Minibinder design against ribonuclease VapC

The target is ribonuclease VapC from Verrucomicrobiota, a member of a family best known as the toxins of bacterial toxin-antitoxin systems. The site is a broad, mostly helical surface where aromatic and aliphatic side chains lie beside a polar loop.

Target sequence: MPAFLLDTNVLSEIRKGPSRAQPEVWQWWLAMKDQPLFLSVMTLGEIRKGIDRIASRDQPQALLLERWLEEVKESFKAQLIDITPAIAERWGRLQAIRVLPEVDALLASTALHHDLTLVTRNEVDFDGLGVRVLNPFLKG

The starting design is a minibinder of 89 residues: MTIAQLIKAIAKLLKLLPKAIEVYEKSKGNPKKAFQAKAQVEQLILRLNFAIKTLIAKLNGGDDDDDEDSFATSFWLMDEEEYRRRRRR

Here is the predicted structure of the unmutated complex.
Amino acid sequence: MPAFLLDTNVLSEIRKGPSRAQPEVWQWWLAMKDQPLFLSVMTLGEIRKGIDRIASRDQPQALLLERWLEEVKESFKAQLIDITPAIAERWGRLQAIRVLPEVDALLASTALHHDLTLVTRNEVDFDGLGVRVLNPFLKG
Amino acid sequence: MTIAQLIKAIAKLLKLLPKAIEVYEKSKGNPKKAFQAKAQVEQLILRLNFAIKTLIAKLNGGDDDDDEDSFATSFWLMDEEEYRRRRRR
Repeated sequence: MPAFLLDTNVLSEIRKGPSRAQPEVWQWWLAMKDQPLFLSVMTLGEIRKGIDRIASRDQPQALLLERWLEEVKESFKAQLIDITPAIAERWGRLQAIRVLPEVDALLASTALHHDLTLVTRNEVDFDGLGVRVLNPFLKG
Repeated sequence: MTIAQLIKAIAKLLKLLPKAIEVYEKSKGNPKKAFQAKAQVEQLILRLNFAIKTLIAKLNGGDDDDDEDSFATSFWLMDEEEYRRRRRR
């Protein structure tokens, strides 16, 4: 029984809705949404960063993203994974042997710790780390 | 989402919840499986609560179309039949 960790790009694509999201991603979501699905707390941070970066330049969009962030927090309450000491140590071991952006390494470490399949657009970035990866943007 | 679609979503969640609880009960002694299973039970309860609240709001308001644009509604409640319908012209 597969369990998934979604990265921010996948979540953002699904946010576009059934009409605008890539059909492959939305169809994957519909087929898999009844399986255990998780987010890292780092995804909340990435969304917050995006909101605050545009707040002075595009307040209407920032307000829409604020509403989205609240929906994500309410929807994934039980399935938001903290960065625990165990995950932090795994992150440190991974970074010692592989150069990755910090958030990507935290996602891989979270997925490895909880035996999750990481769902991402950038599957090749995780080759060789022992984490299972799935790219729903690819045409099947 | 229509009232009929919300009732269908609620019925599906009610079928899924006992299965998820059984998985959790069988996961005793395996911390990783127990973590995943418990989170899934809690998530299904949250989805069910959201679906019921959405249905109540629709019955009280009658014509609120916000559901189609809501992230939470599309993300958790839409099924494949509704998706195909929306893509039909």

All structures and binding outcomes here are computational estimates, and none has been measured.

The binder's helix 2 sets F35 against target F38, I81 and H114, while its Q40 and R47 make polar contacts around target K33 and D34. Helix 3 lays F71, F75 and W76 across the target helices bearing L11, W29, W68 and F76. Beyond it, binder M78 and Y83 cover target P18 and W26. Each round makes one or more swaps in the reference, meaning the best design so far, and is compared with it.

Round 1 makes A72F+E82D, and predicted affinity is essentially unchanged. In helix 3, A72 only grazes target E71 and S75, whereas the phenylalanine rests against that serine. Position 82, in helix 4, has no lasting contact with either acid in place. A few contacts appear elsewhere, including binder W76 with target L37, but they bring no clear benefit, and the starting design remains the reference.

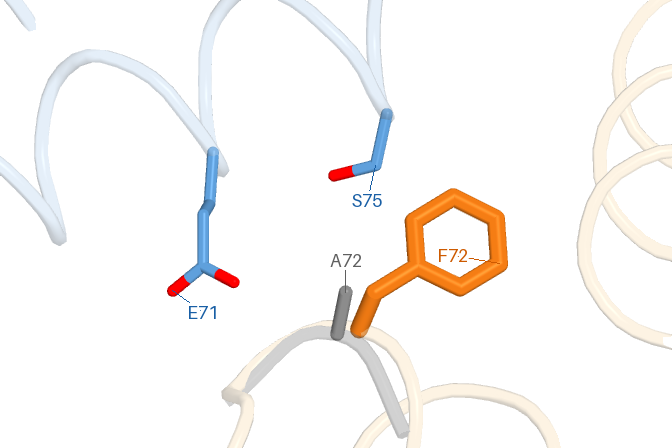
A72F beside target E71 and S75, with the old side chain in gray, the new one in orange and target residues in blue. In every panel, a dashed line is a polar contact in that particular model; the discussion ignores those that don't recur across predictions.

With F35S+Y83A in round 2, predicted affinity falls sharply. The pair removes two rings, one facing target F38, I81 and H114 and the other lying across target P18, W26, Q27 and L30. The variant cannot be placed reliably on the target. Lost hydrophobic burial is a likely cause, though the share of each swap is unknown.

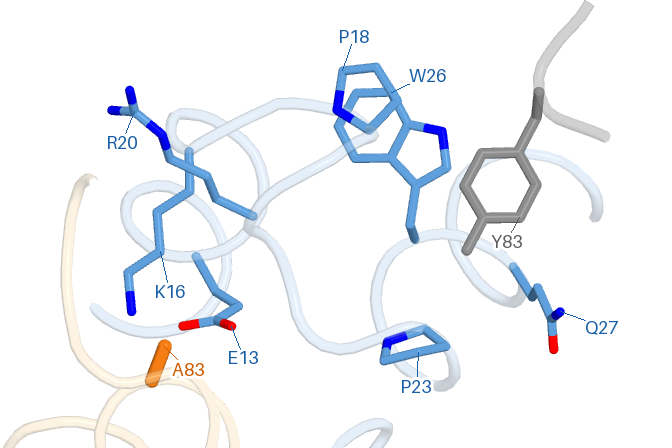
Y83A, overlaid on the earlier design's pose, near target P18, P23, W26 and Q27.

Round 3 tries Q36D, which is predicted to destabilize the complex severely. The helix 2 glutamine touches target A3 and L116 and hydrogen bonds to the backbone of target H114 and D115. No dependable binding geometry emerges for the variant. Aspartate is shorter and would bring a negative charge near target D115, which may be costly in a partly buried spot.

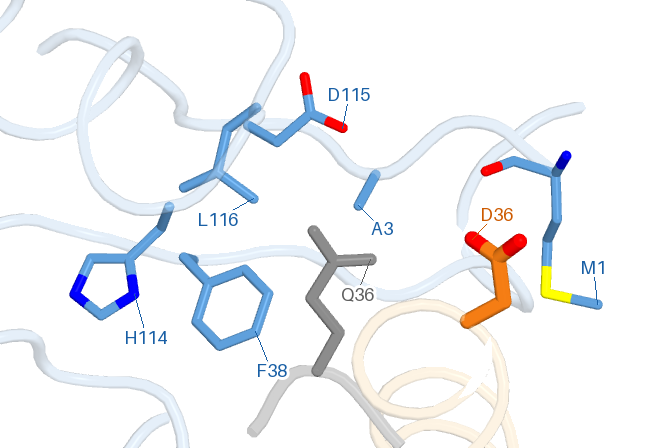
Q36D, overlaid on the earlier design's pose, among target A3, F38, H114, D115 and L116.

F35Y+F71L, in round 4, brings a large decrease in predicted affinity. Tyrosine adds a hydroxyl to the ring facing target F38, I81 and H114. Leucine replaces the helix 3 ring that meets target L11, R15, W68, E71 and V72. The variant's placement is too uncertain to show new contacts, so crowding at the first site, underfilling at the second or both could be responsible.

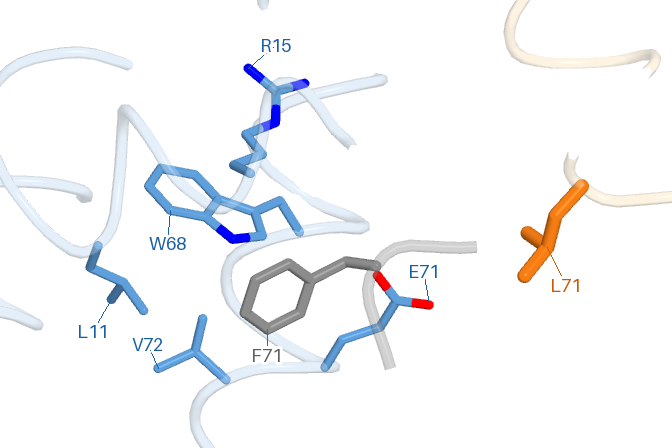
F71L, overlaid on the earlier design's pose, with target L11, R15, W68, E71 and V72.

In round 5, R86S leaves predicted affinity about level. The helix 4 arginine only brushes target P18, and serine is similarly marginal beside target P18 and S19. Binder A39 picks up a contact with target Q79, but position 86 seems to contribute little, and the swap is not kept.

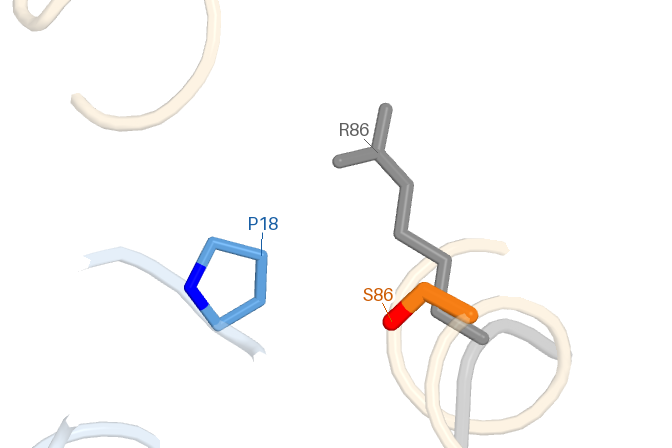
R86S next to target P18.

Round 6 introduces M78D, and predicted affinity decreases. From the loop after helix 3, methionine lies against target P18 and W26. Aspartate trades these contacts for a backbone hydrogen bond to target K33. Nearby, binder F75 loses its contact with target L11 and its hydrogen bond to target W29, and binder W76 also parts from that tryptophan. A nonpolar side chain here may help seat the preceding helix.

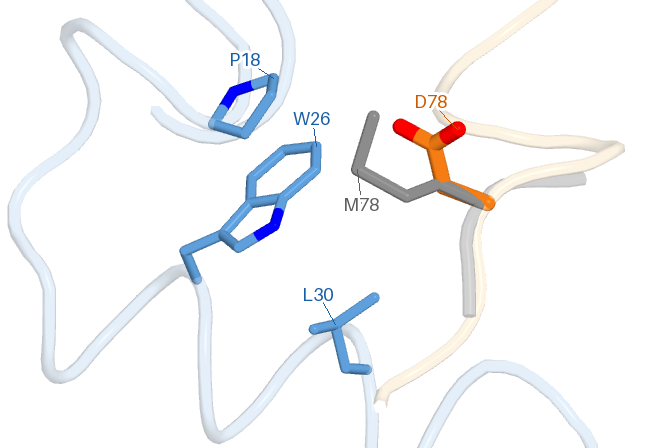
M78D with target P18, W26 and L30.

Round 7 combines Q36V+S74L, and predicted affinity rises. Valine gives up the glutamine's hydrogen bonds and instead nestles against target P36 and F38, nonpolar partners that suit a small branched side chain. In helix 3, S74 contacts target W26, while leucine only skims target P18, W26 and W29. The contacts make valine the more plausible contributor, but neither swap is tested alone. Both pass into the new reference.

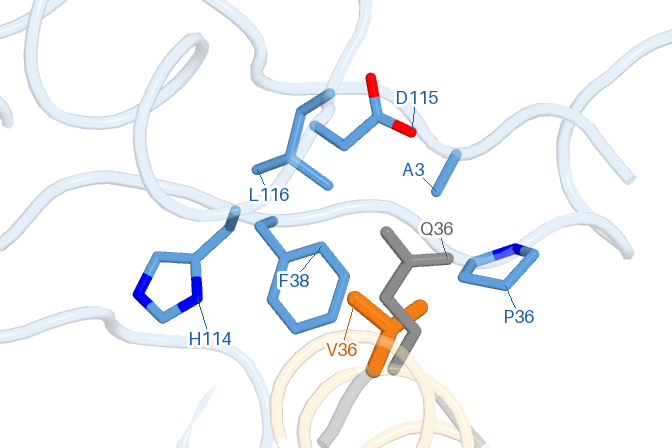
Q36V among target A3, P36, F38, H114, D115 and L116.

L74Y+Y83R, in round 8, is predicted to destabilize the complex. Tyrosine at 74 makes fuller contact than leucine, reaching target G17, P18 and W26. Arginine at 83, however, keeps only a faint touch on target L30, where the old ring also covers target P18, W26 and Q27. Binder M78 loses its hold on target P18 and W26 as well. The added ring apparently fails to offset these losses.

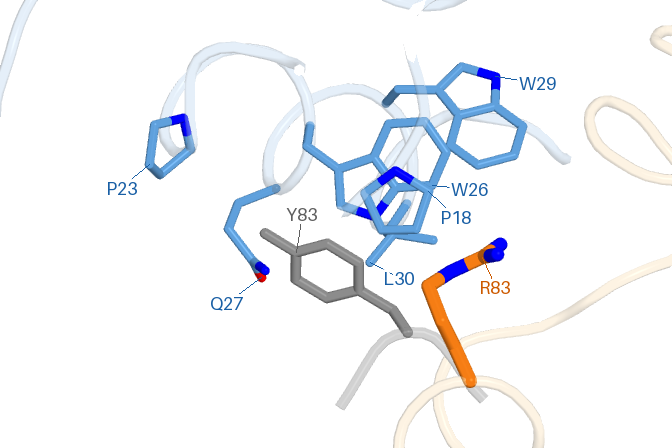
Y83R facing target P18, W26, Q27 and L30.

Round 9 tests F35L alone, and predicted affinity falls. Phenylalanine spans target F38, I81 and H114, but leucine scarcely reaches the histidine and misses the other two. Hydrophobicity by itself seems insufficient here, probably because the patch needs the reach and flat face of the phenyl ring.

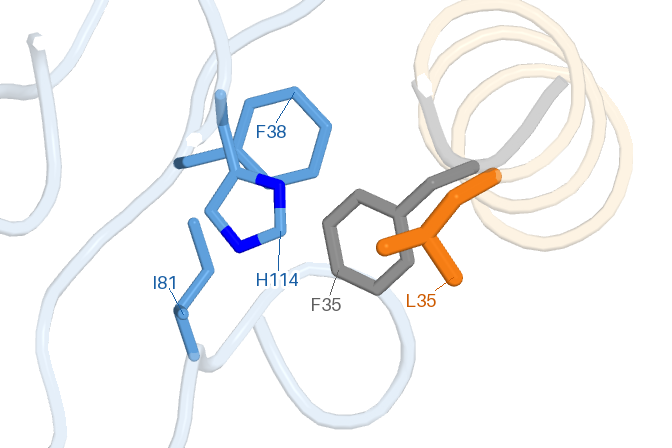
F35L with target F38, I81 and H114.

With R47K in round 10, predicted affinity decreases. The helix 2 arginine both hydrogen bonds to the backbone of target K33 and forms a salt bridge with target D34. Lysine keeps only the hydrogen bond, and binder W76 loses contact with target W29. Since the charge is the same, the difference likely lies in the broad guanidinium group, which can serve two partners at once.

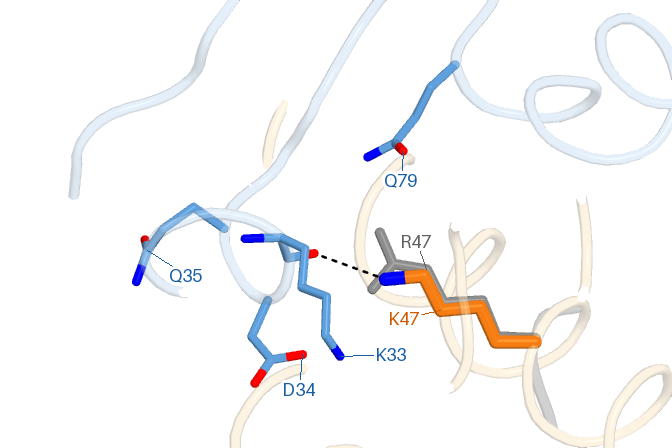
R47K near target K33, D34, Q35 and Q79.

Round 11 makes F35H, and predicted affinity drops. Histidine stays against target H114 but lacks the phenylalanine's contacts with target F38 and I81. Farther away, binder R87 loses a hydrogen bond to the backbone of target P18. A smaller, more polar ring appears to be a poor match for the two hydrophobic partners.

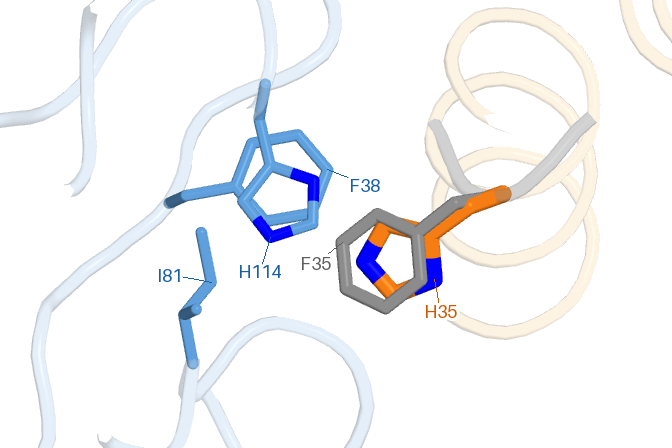
F35H beside target F38, I81 and H114.

F71W, the swap in round 12, is predicted to stabilize the complex. Tryptophan retains the phenylalanine's contacts with target R15, W68, E71 and V72, along with a backbone hydrogen bond to that glutamate. It also reaches target L11, which phenylalanine touches in the starting design but not after round 7. The larger indole probably fills this hollow between helices more completely. The variant becomes the reference.

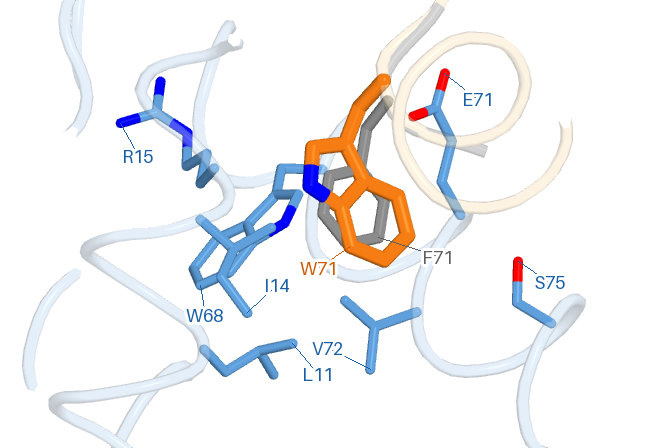
F71W surrounded by target L11, I14, R15, W68, E71 and V72.

In round 13, Q40V+E42M makes predicted affinity fall steeply. Both positions are in helix 2. Valine still touches target P36 but cannot make the glutamine's hydrogen bond to the backbone of target D34, while methionine meets target A78 just as glutamate does. Hydrogen bonds from binder Q43 to target S75 and from binder W76 to target K33 also disappear. Disruption of this polar network is a reasonable explanation, although it cannot be assigned to one swap.

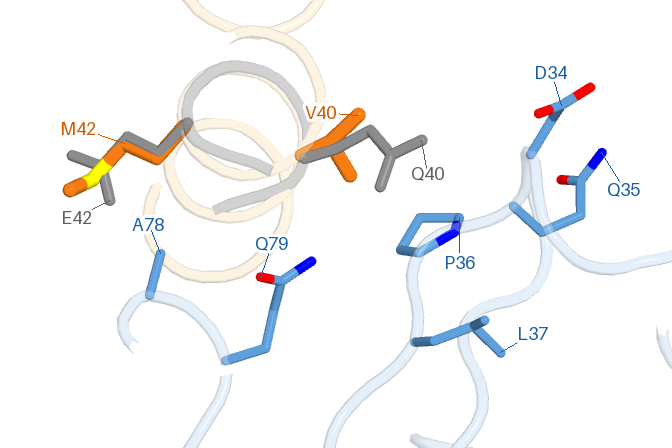
Q40V+E42M with target D34, Q35, P36, A78 and Q79.

Round 14 pairs L74M+F75L, with no appreciable change in predicted affinity. Position 74 shifts its contact from target W26 to P18. Leucine at 75 stays with target W29 and F76 but no longer reaches target L11 and I14. Binder W71 exchanges its hydrogen bond to target E71 for one to the backbone of target I14, and binder M78 gains target L30. Gains and losses seem to cancel, and the reference stands.

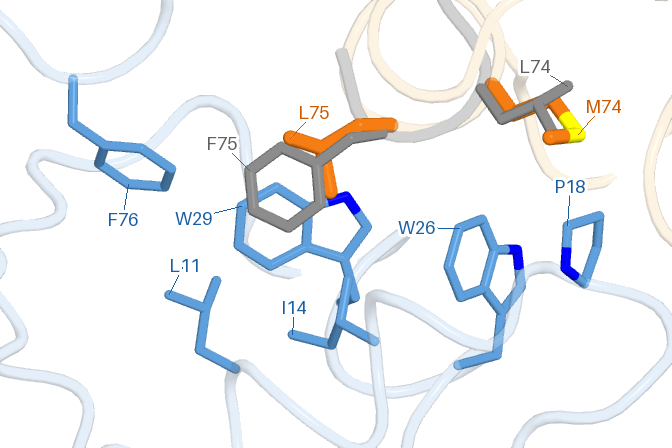
L74M+F75L among target L11, I14, P18, W26, W29 and F76.

Under L46F+M78Q in round 15, predicted affinity decreases. In helix 2, phenylalanine turns the leucine's glancing approach to target E74 and S75 into firm contact. Glutamine at 78 replaces the methionine's nonpolar contacts at target P18 and W26 with a hydrogen bond to that tryptophan and a contact with target L30. Binder W71 also loses target L11 and V72 and its hydrogen bond to target E71. As in round 6, a polar residue at 78 accompanies a looser helix 3, though here its effect is not isolated.

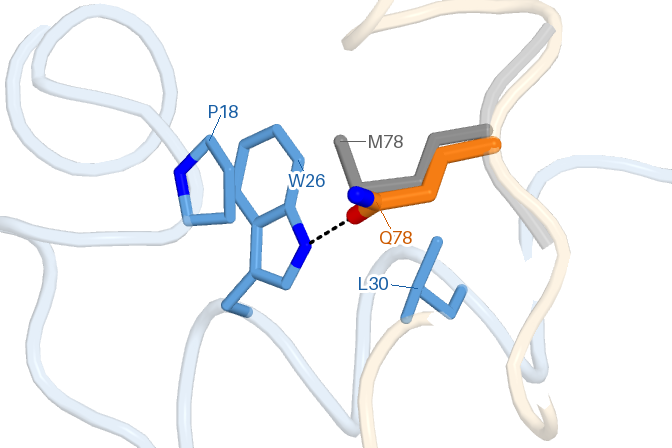
M78Q beside target P18, W26 and L30.

Round 16 tries W76Y+R87M, a pair predicted to destabilize the complex. The helix 3 tryptophan touches target W29, L37, S75 and F76 and hydrogen bonds to target K33 and S75. Tyrosine keeps only a contact with the serine. In helix 4, methionine cannot replace the arginine's hydrogen bonds to the backbone of target P18 and S19. Either loss could matter, and a few new contacts elsewhere evidently do not compensate.

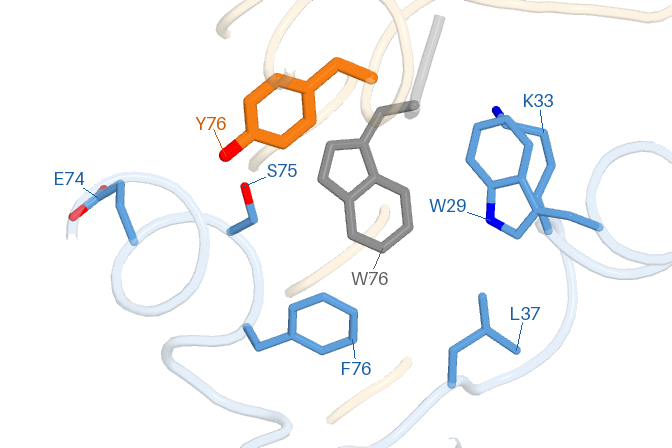
W76Y with target W29, K33, L37, S75 and F76.

Round 17 makes L46F+F75I, and predicted affinity increases. Phenylalanine at 46 again settles against target E74 and S75. Isoleucine at 75 gives up target L11 and F76 and gains target W26, while keeping target I14 and W29 and the backbone hydrogen bond to the latter. Binder W71 and M78 adjust as they do in round 14. Both swaps enter the reference. The contrast with round 15 shows that the swap accompanying L46F matters, without establishing what L46F does alone.

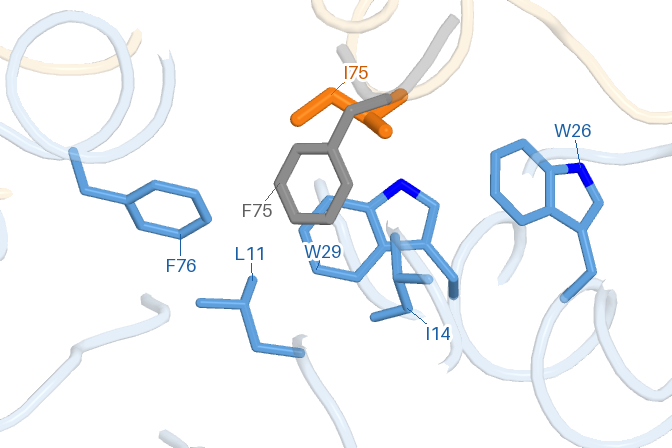
F75I among target L11, I14, W26, W29 and F76.

V36Q+I75F restores two starting residues in round 18, and predicted affinity falls a long way. Glutamine leaves target P36 and F38 for target A3, L116 and the backbone of H114. Phenylalanine regains target L11 and F76 at the expense of target W26, and binder W71 loses its hydrogen bond to target I14. The result agrees with rounds 7 and 17 in favoring the compact branched residues, but does not separate them.

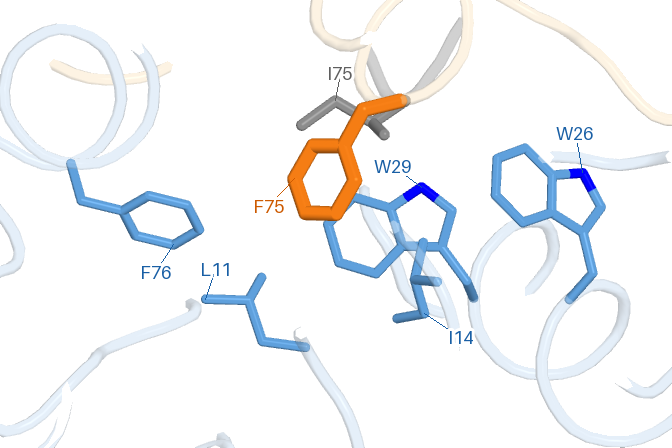
I75F with target L11, I14, W26, W29 and F76.

In round 19, I75M+W76F lowers predicted affinity. Compared with isoleucine, methionine gains target F76 but loses target W26. Phenylalanine at 76 remains against target S75 and F76, yet it misses target W29 and has no ring NH to donate to the serine. Hydrogen bonds also shift elsewhere, with binder Q43 losing one to target Q79. Together with round 16, this suggests a role for the indole at 76, though both rounds include a second swap.

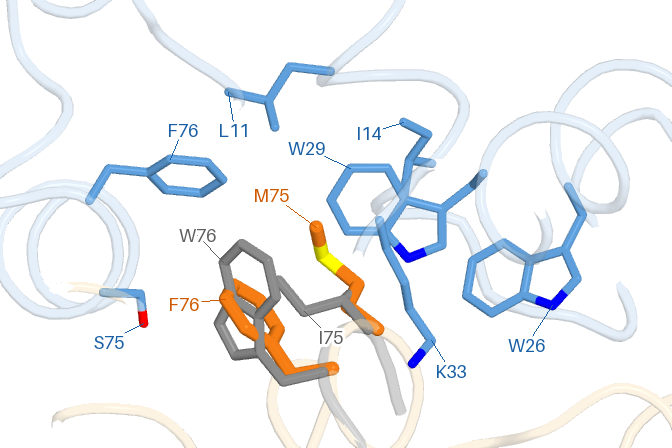
I75M+W76F near target I14, W26, W29, K33, S75 and F76.

The best design overall is the reference from round 17, which carries Q36V+L46F+F71W+S74L+F75I. Its predicted affinity is far higher than that of the starting design, and its interface is modelled with confidence.

Final sequence: MTIAQLIKAIAKLLKLLPKAIEVYEKSKGNPKKAFVAKAQVEQLIFRLNFAIKTLIAKLNGGDDDDDEDSWATLIWLMDEEEYRRRRRR

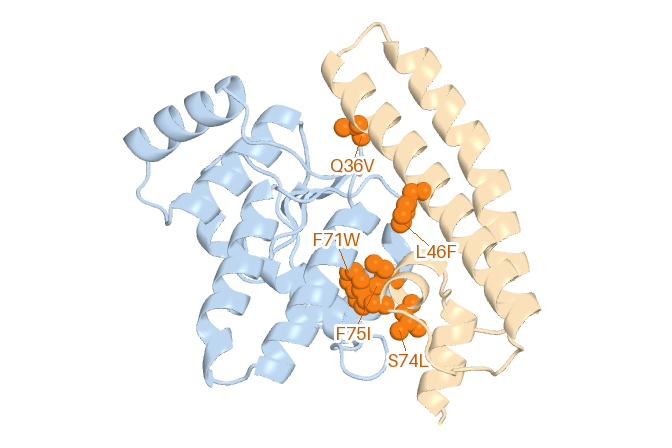
The whole final complex, with the target in pale blue, the binder in pale orange and side chains that differ from the start as orange spheres.

On the binder's helix 2, the predictions favor phenylalanine at 35, spanning target F38, I81 and H114, and arginine at 47, engaging both target K33 and D34. On helix 3 they favor tryptophan at 71, among target L11, R15, W68 and V72. Single swaps support each of these three choices. They also support methionine over aspartate at 78, where a nonpolar side chain covers target P18, W26 and L30.

The remaining preferences come from paired swaps and are less certain. The favored binder has compact branched hydrophobic residues at 36, against target P36 and F38, and at 75, against target I14, W26 and W29. It keeps glutamine at 40 to hydrogen bond with the target loop, and large aromatics at 76 and 83, where tryptophan and tyrosine each bridge several target residues. Binder F46 and L74 belong to improved designs, but their own contributions are unknown.

The predictions argue against aspartate at binder position 36, smaller or more polar replacements at 35, lysine at 47 and polar side chains at 78. The swaps tried at the peripheral positions 72, 82 and 86 make little difference to predicted affinity.